# Binding the Strands and Loops of an I36 Peptidase Inhibitor

The edge of a β-sheet poses a chemical problem: a partner has to satisfy exposed backbone groups while fitting its side chains among greasy and charged neighbours. Here that surface belongs to a family I36 peptidase inhibitor from Stackebrandtia albiflava, and the partner is a 71-residue minibinder. All structures and binding effects below are computed, not measured, and come from a model's judgement of each predicted interface.

Target: MNTIRITRAAAVAAAVAAVTLSSPATAQAAPTEQLPPGVIALNDGEPCPDRTFCLYRDYSWQGPAFGIAEGYDVNLNHFDMGDTVSSWYNRTEMTAVITDVETMNYVILDPGMWMEESVVTNDTADWVTWRP

Starting binder: MKREDIINEETGELPEIEEDDEGLVRLIVKIKKDELKKFKKKMYKKLSKLHPDIPFAIIQKGNTVYIQYNR

Computed backbone of the complex, before any changes:
């Protein structure tokens, strides 16, 4: 009888009380949303980490941001950054290439370069790729 | 775009030019730190007016400004 009371207080029964606490919780799948390989989320306006190609939604390296590790080709539309990037900072050791696939116009950012007034593709950077 | 389109009006210096085999052109100019924002804004307006059909980027590293376009 005391086990039943503990089960009620714990909301789940059995010797694996931690597991039984999660009977409905184990039915909740972990979030399946996932960034492309090589992409990390940054805090809003977080300073660009070392060895990272940083993309910011707002000018002057502010707002929602993501980092891309050097050498990872990334489709920006796969994580909703396709036409929203307003500032860029390449802190990697590789040359980043930013391409608009509709026009095939591109911008090249060598290591240490930054940009916040891209007129090439005011709304349409689609891909980040890399030159060796 | 011509080197004369991108001049440091404070010093009269013409930019250096680099071009690769694929036709990417960089016009390269050094600008004093306290003039960088003004120069970039002025150059954006000027080049957009002179060359409305040529997409370009204004890129910076330190005090060096790169105006980059595809030929």
């Amino acid at each position: 009888m005391n086990t039943i009371r503990i089960t009620r207080a714990a909301a789940v029964a059995a010797a694996v009380a931690a597991v039984t606490l999660s009977s409905p919780a184990t039915a909740q799948a972990a979030p399946t949303e996932q960034l492309p390989p090589g992409v990390i989320a940054l805090n809003d306006g977080e300073p660009c980490p070392d060895r990272t190609f940083c993309l910011y939604r707002d000018y002057s390296w502010q707002g929602p941001a993501f980092g891309i590790a050097e050498g990872y080709d990334v489709n920006l539309n796969h994580f909703d950054m396709g036409d929203t990037v307003s500032s860029w900072y390449n802190r990697t050791e590789m040359t980043a290439v930013i391409t608009d696939v509709e026009t095939m116009n591109y911008v090249i950012l060598d290591p240490g370069m930054w940009m916040e007034e891209s007129v090439v593709t005011n709304d349409t950077a689609d891909w980040v790729t890399w030159r060796p | 775009m011509k080197r004369e389109d991108i001049i440091n009006e404070e010093t009269g210096e013409l930019p250096e030019i680099e071009e690769d085999d694929e036709g990417l052109v960089r016009l390269i100019v050094k600008i004093k730190k306290d003039e960088l924002k003004k120069f970039k804004k002025k150059m954006y307006k000027k080049l957009s007016k002179l060359h409305p059909d040529i997409p370009f980027a204004i890129i910076q590293k330190g005090n060096t400004v790169y105006i980059q376009y595809n030929r």

Each step mutates the best binder so far, called the reference, and is compared with it.

## The third strand and its surroundings

Step 1. Binder Tyr44 rests on target Val119, and Ile59 on target Val107, Leu109, Met113 and Met115. What do Tyr44Ile and Ile59Leu do?

Prediction: affinity is about the same, and the reference stands. Leu59 keeps the same hydrophobic partners, as suits an isomer, while Ile44 shifts to target Glu117.

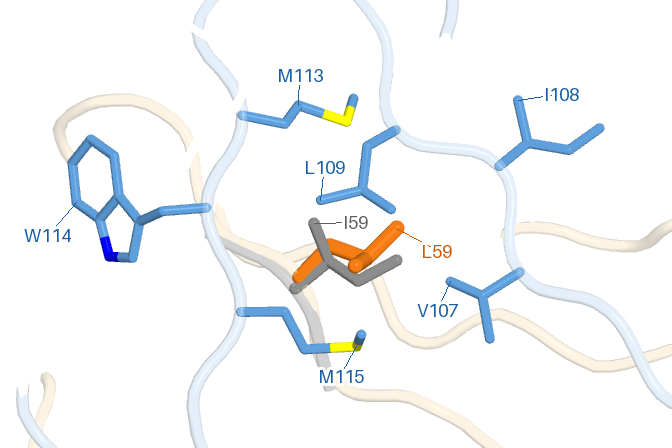
Ile59Leu near target Val107, Leu109, Met113 and Met115, with the old side chain gray, the new one orange and target residues blue. In every panel, a dashed line is a polar contact in that particular model; only those that persist from model to model count as bonds in the text.

Step 2. Ala57 touches target Val107, while Lys61 hydrogen-bonds to the backbone of target Pro111 and lies against Gly112 and Met113. How do Ala57Tyr and Lys61Glu fare?

Prediction: the variant binds more weakly and is dropped. Tyr57 reaches target Met115 and Thr121, but binder Phe56 loses its backbone bond to target Val119, perhaps pushed away by the neighbouring ring. Glu61 cannot donate lysine's hydrogen bond.

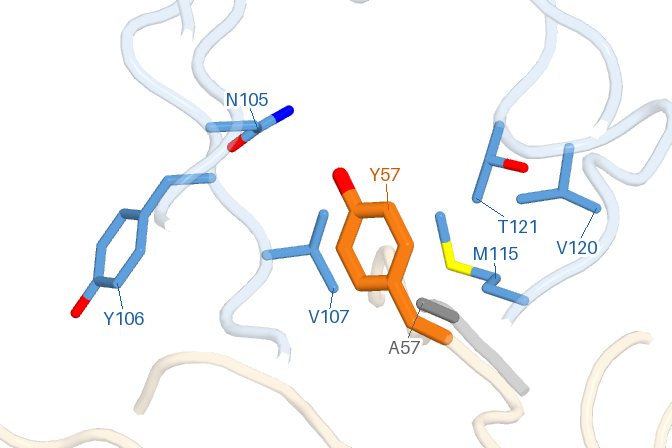
Ala57Tyr near target Val107, Met115 and Thr121.

Step 3. Ser48, in the helix, has no steady target contact, and Ile59 sits on its hydrophobic patch. What follows from Ser48Lys and Ile59Ala?

Prediction: affinity is higher, and this becomes the reference. Lys48 finds no steady partner, and Ala59 touches only target Met115. Binder Leu24 and Gln68 gain hydrogen bonds to target Tyr106 and Ile108 respectively, though Arg26 loses its bond to Ile108. The smaller side chain may let the strands settle differently, but neither mutation is tested alone.

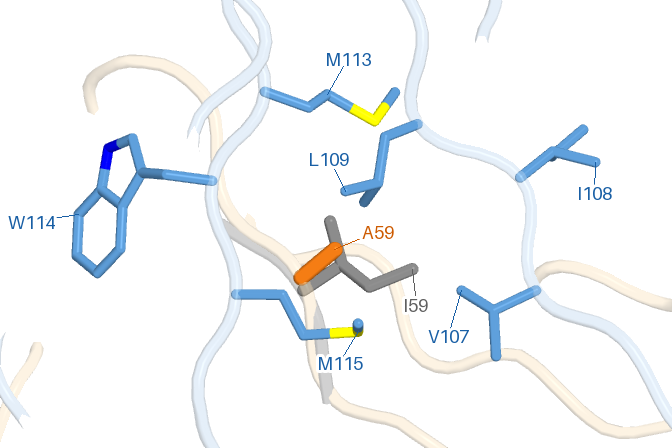
Ile59Ala near target Val107, Leu109, Met113 and Met115.

## The periphery

Step 4. Neither Leu27, in the second strand, nor Gly62, in a loop, steadily touches the target. Do Leu27Phe and Gly62Met matter?

Prediction: the pair enhances affinity and is carried into the reference. Phe27 stays out of contact and Met62 only grazes target Trp114, so the contacts do not explain the gain.

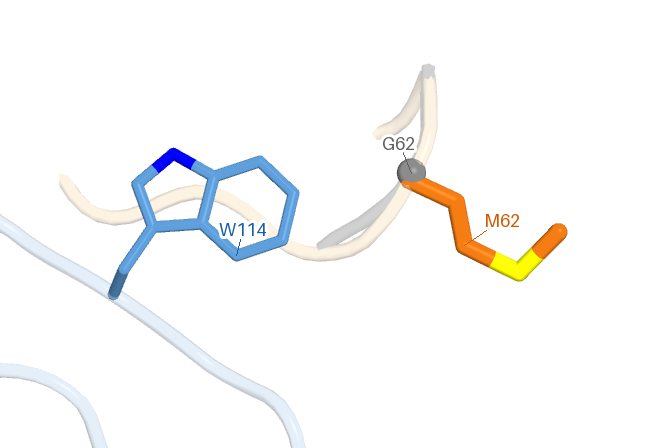
Gly62Met beside target Trp114.

Step 5. Ile6, in a loop, and Glu16, in the first strand, also lack steady contacts. What about Ile6Val and Glu16Lys?

Prediction: affinity is essentially unchanged, and neither is kept. Both remain off the interface, which probably explains why even a charge reversal is tolerated.

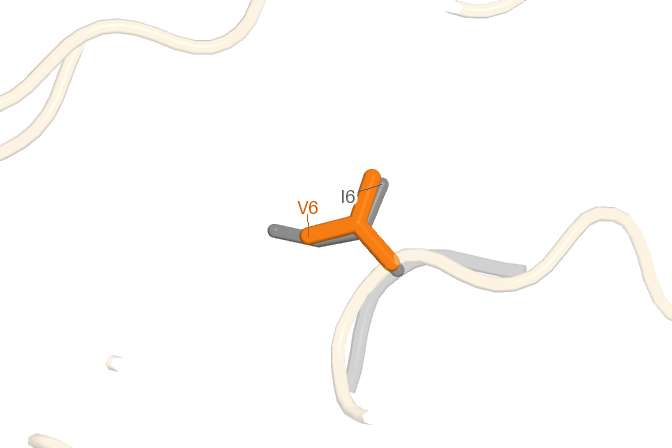
Ile6Val, with no target residue close enough to draw.

## The paired backbones and their flanks

Step 6. Phe56 and Gln60 pair backbones with target Val119 and Trp114 respectively and pack against them, with Gln60 also hydrogen-bonding to Trp114. How do Phe56Tyr and Gln60Trp compare?

Prediction: affinity is lower, so the reference holds. Trp60 spreads onto target Trp61, Met115 and Glu116, and Tyr56 adds a backbone bond to Val120. However, glutamine's extra hydrogen bond goes, as does the pairing of binder Ile58 with target Glu117. The added bulk may distort the strand.

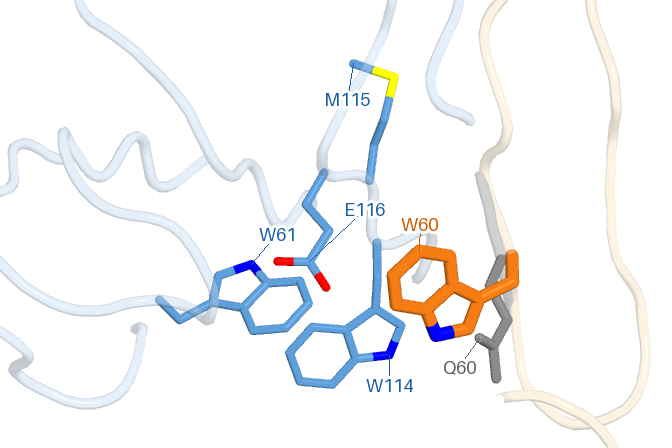
Gln60Trp among target Trp61, Trp114, Met115 and Glu116.

Step 7. Ala57 now lies against target Val107 and Ser118, and Lys61 still bonds to target Pro111. What happens with Ala57Val and Lys61Val?

Prediction: the variant binds far more weakly and is discarded. Val57 touches target Val107, Met115 and Val120, but the backbone bond from binder Phe56 disappears again, and Val61 cannot bond to Pro111. Crowding and the lost donor may both contribute.

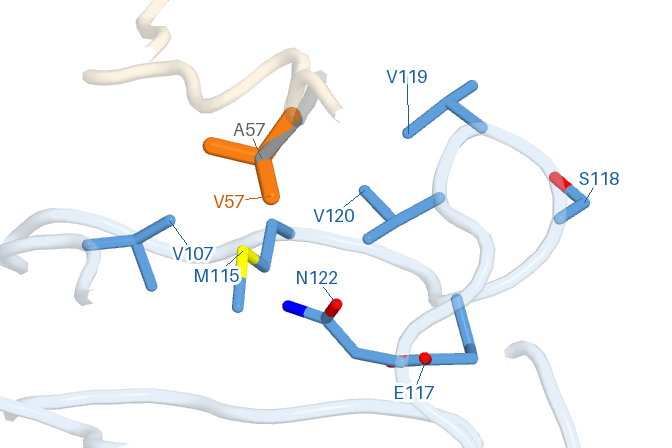
Ala57Val near target Val107, Met115, Ser118 and Val120.

Step 8. Asp20 forms a salt bridge with target Arg131 and a hydrogen bond with Tyr106, while Tyr44 covers target Glu117 and Val119. What comes of Asp20Gln and Tyr44Arg?

Prediction: these mutations reduce affinity and are set aside. Gln20 hydrogen-bonds to target Arg131, and Arg44 forms a salt bridge with Glu117 but leaves Val119. That new charge pair apparently cannot offset the losses, which include the backbone bonds of binder Leu24 and Phe56.

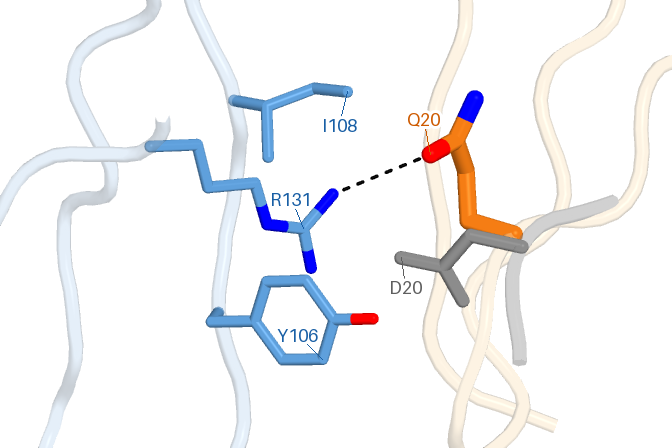
Asp20Gln near target Tyr106, Ile108 and Arg131.

Step 9. Leu24 bonds through its backbone to target Tyr106 and packs against Tyr106 and Ile108, while Ile58 pairs with target Glu117. What is the effect of Leu24Ile and Ile58Gln?

Prediction: affinity is far lower, and the reference is retained. The model finds no reliable placement for the binder. Branching near the backbone at 24, or lost hydrophobicity at 58, could be responsible.

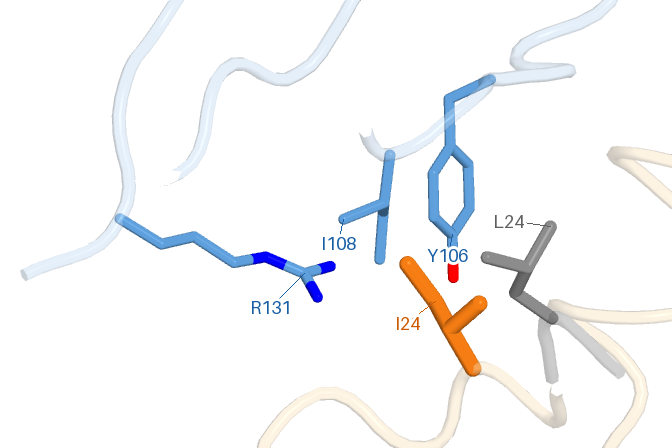
Leu24Ile, laid onto the reference pose, near target Tyr106, Ile108 and Arg131.

Step 10. Phe56 packs against target Val119, and Ala57 against target Val107 and Ser118. Where do Phe56Met and Ala57Gly lead?

Prediction: binding is weaker, so neither is adopted. Met56 makes backbone bonds to target Val119 and Val120 without the packing, and Gly57 merely brushes its neighbours. Glycine removes a methyl group and may also loosen the strand.

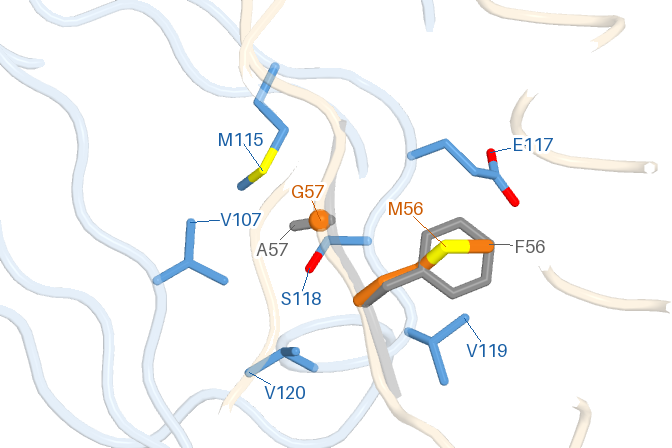
Phe56Met and Ala57Gly near target Val107, Ser118, Val119 and Val120.

## The helix, loops and outer positions

Step 11. Met43, in the helix, and Asn63, in a loop, have no steady target partners. Do Met43Asn and Asn63Gln register?

Prediction: affinity is much the same, and the reference stays. Neither new residue engages the target, although binder Lys48 now touches target Val119.

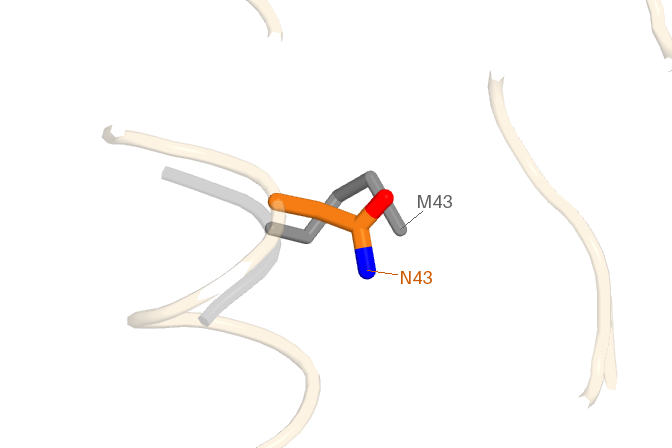
Met43Asn, with no target residue close enough to draw.

Step 12. Lys30, in the second strand, has no steady contact, and Met62 skims target Trp114. What do Lys30Pro and Met62Glu bring?

Prediction: the variant binds about as tightly and is not kept. Pro30 stays out of contact, and Glu62 skims the same ring, suggesting that methionine's greasiness counts for little there.

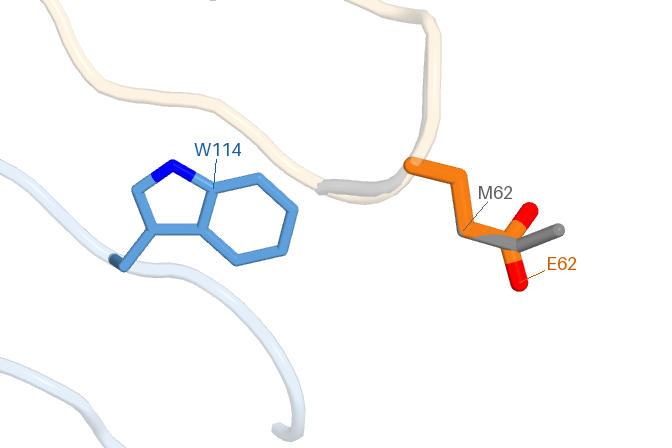
Met62Glu beside target Trp114.

Step 13. Glu22 leans on target Tyr106, and Met62 lies at the fringe of target Trp114. How about Glu22Gln and Met62Ile?

Prediction: affinity hardly moves, and the reference remains. Both contacts persist, so neither seems to need a particular side chain or the charge at 22.

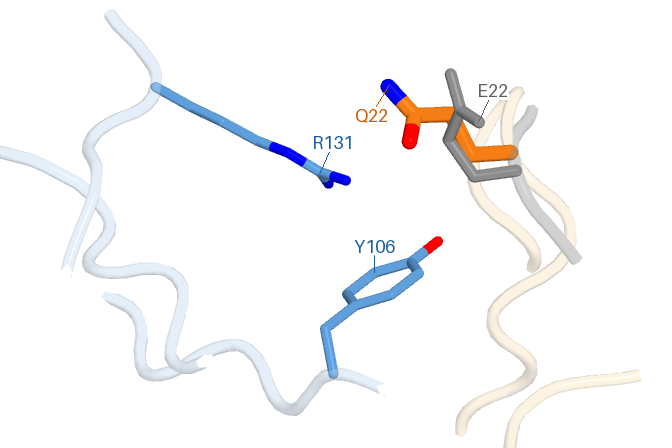
Glu22Gln near target Tyr106 and Arg131.

## Across the target's sheet

Step 14. Leu24 sits on target Tyr106 and Ile108, and Ala59 on target Met115. What results from Leu24Ile and Ala59Phe?

Prediction: affinity falls sharply, and the pair is rejected. No dependable bound arrangement emerges. A ring may be too large at 59, but Leu24Ile, shared with step 9, is also a suspect.

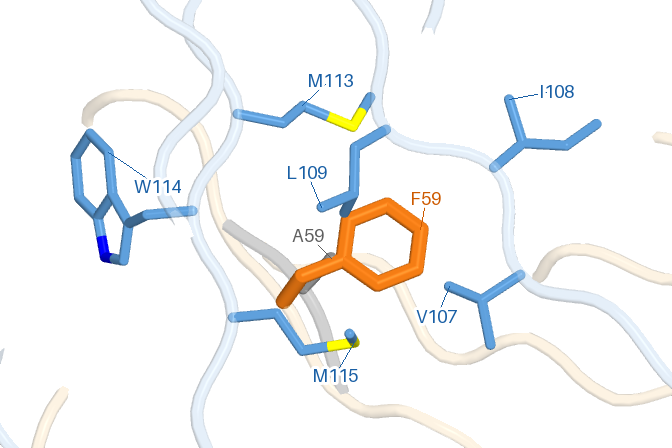
Ala59Phe, laid onto the reference pose, near target Val107, Leu109, Met113 and Met115.

Step 15. Tyr44 covers target Glu117 and Val119, and Gln68 hydrogen-bonds to the backbone of target Ile108. What do Tyr44Phe and Gln68Arg change?

Prediction: binding is much weaker, and the reference is unchanged. The model cannot place this binder with confidence. Since isoleucine is tolerated at 44 in step 1, replacing the compact amide at 68 with a long cation seems the likelier cause.

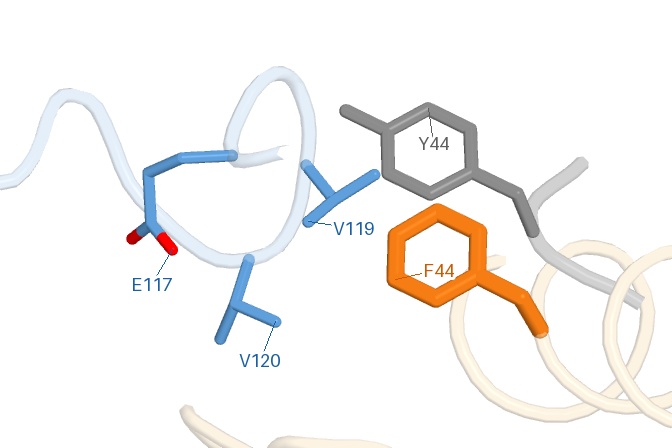
Tyr44Phe near target Glu117, Val119 and Val120.

Step 16. Arg26 forms a salt bridge with target Asp110, and Phe56 pairs with and packs against target Val119. How do Arg26Gln and Phe56Val fare?

Prediction: affinity is comparable, and neither is carried forward. The salt bridge goes, both new residues touch the target only lightly, and binder Ile58 loses its pairing with target Glu117. The contacts do not explain this tolerance.

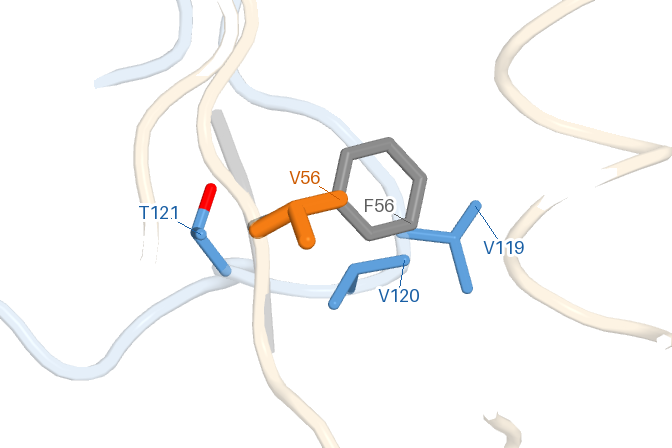
Phe56Val near target Val119, Val120 and Thr121.

Step 17. Leu24 rests on target Tyr106 and Ile108, and Phe56 on target Val119. What happens with Leu24Met and Phe56Ala?

Prediction: affinity is lower, so the reference stands. Met24 keeps the packing but loses the backbone bond, while Ala56 does the reverse. Either loss could matter.

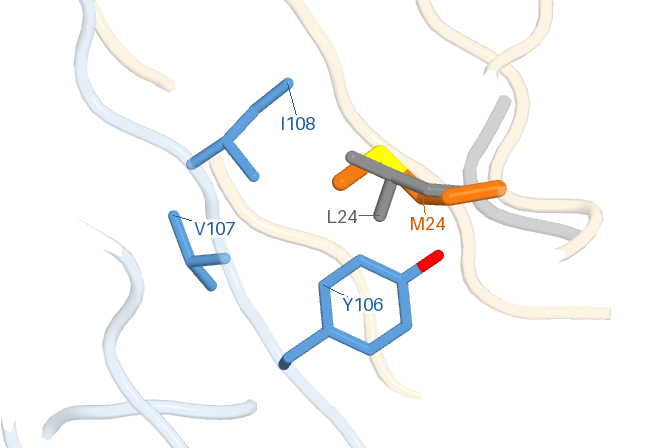
Leu24Met near target Tyr106, Val107 and Ile108.

Step 18. Pro55 packs against target Val119 and Val120, and Ala57 against target Val107 and Ser118. What follows from Pro55His and Ala57Met?

Prediction: the pair reduces affinity and is dropped. His55 moves to target Thr121, and Met57 reaches Met115 and Glu117. As with the other enlargements at 57, binder Phe56 loses its backbone bond, again suggesting crowding.

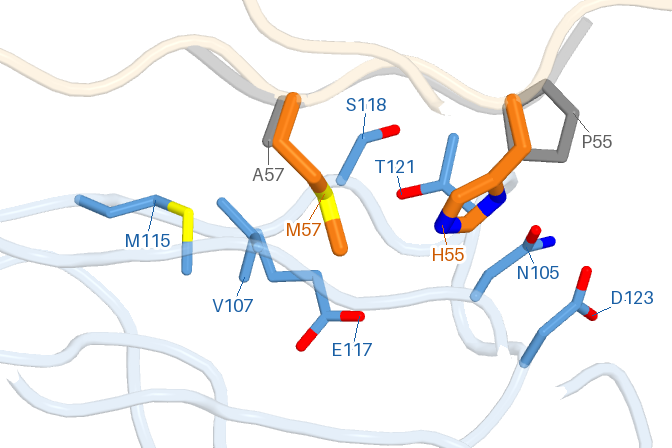
Ala57Met and Pro55His near target Val107, Met115, Glu117 and Thr121.

Step 19. Asp20 binds target Tyr106 and Arg131, and Phe56 lies along target Val119. Do Asp20Pro and Phe56Ile make a difference?

Prediction: affinity is about level, and the reference stays. Pro20 packs against target Ile108, while binder Asp21 takes over the bonds to Tyr106 and Arg131, plausibly compensating. Ile56 keeps the backbone pairing.

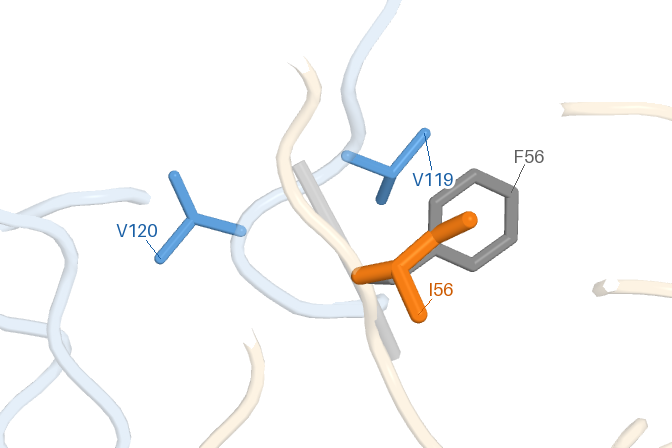
Phe56Ile near target Val119 and Val120.

## The whole interface

The best design is that of step 4, carrying Leu27Phe, Ser48Lys, Ile59Ala and Gly62Met. Its interface is confidently modelled, and it is predicted to bind far more tightly than the start.

Final binder: MKREDIINEETGELPEIEEDDEGLVRFIVKIKKDELKKFKKKMYKKLKKLHPDIPFAIAQKMNTVYIQYNR

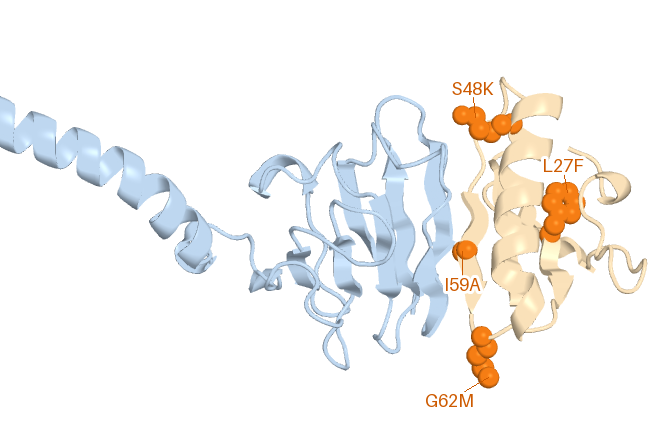
The final complex, with the target pale blue, the binder pale orange and side chains that differ from the start as orange spheres.

The predictions favor a binder whose residues 56, 58 and 60 pair backbones with target Val119, Glu117 and Trp114. Between them, they favor small side chains facing target Val107 and Met115: alanine at 57, and alanine at 59, where leucine and isoleucine also fit. Around this strand, they favor Leu24 on target Tyr106 and Ile108, and polar Gln60, Lys61 and Gln68 bonding to target Trp114, Pro111 and Ile108. Phenylalanine, isoleucine or valine serves at 56, and an aspartate at 20 or 21 can meet target Arg131. The charges at 22 and 26 appear dispensable, and position 62 is permissive.

Because the mutations come in pairs, individual blame remains an inference. The changes to avoid appear to be glycine or anything larger than alanine at 57, large rings at 59 or 60, isoleucine at 24, arginine at 68, and extra side-chain contact gained at the cost of backbone pairing.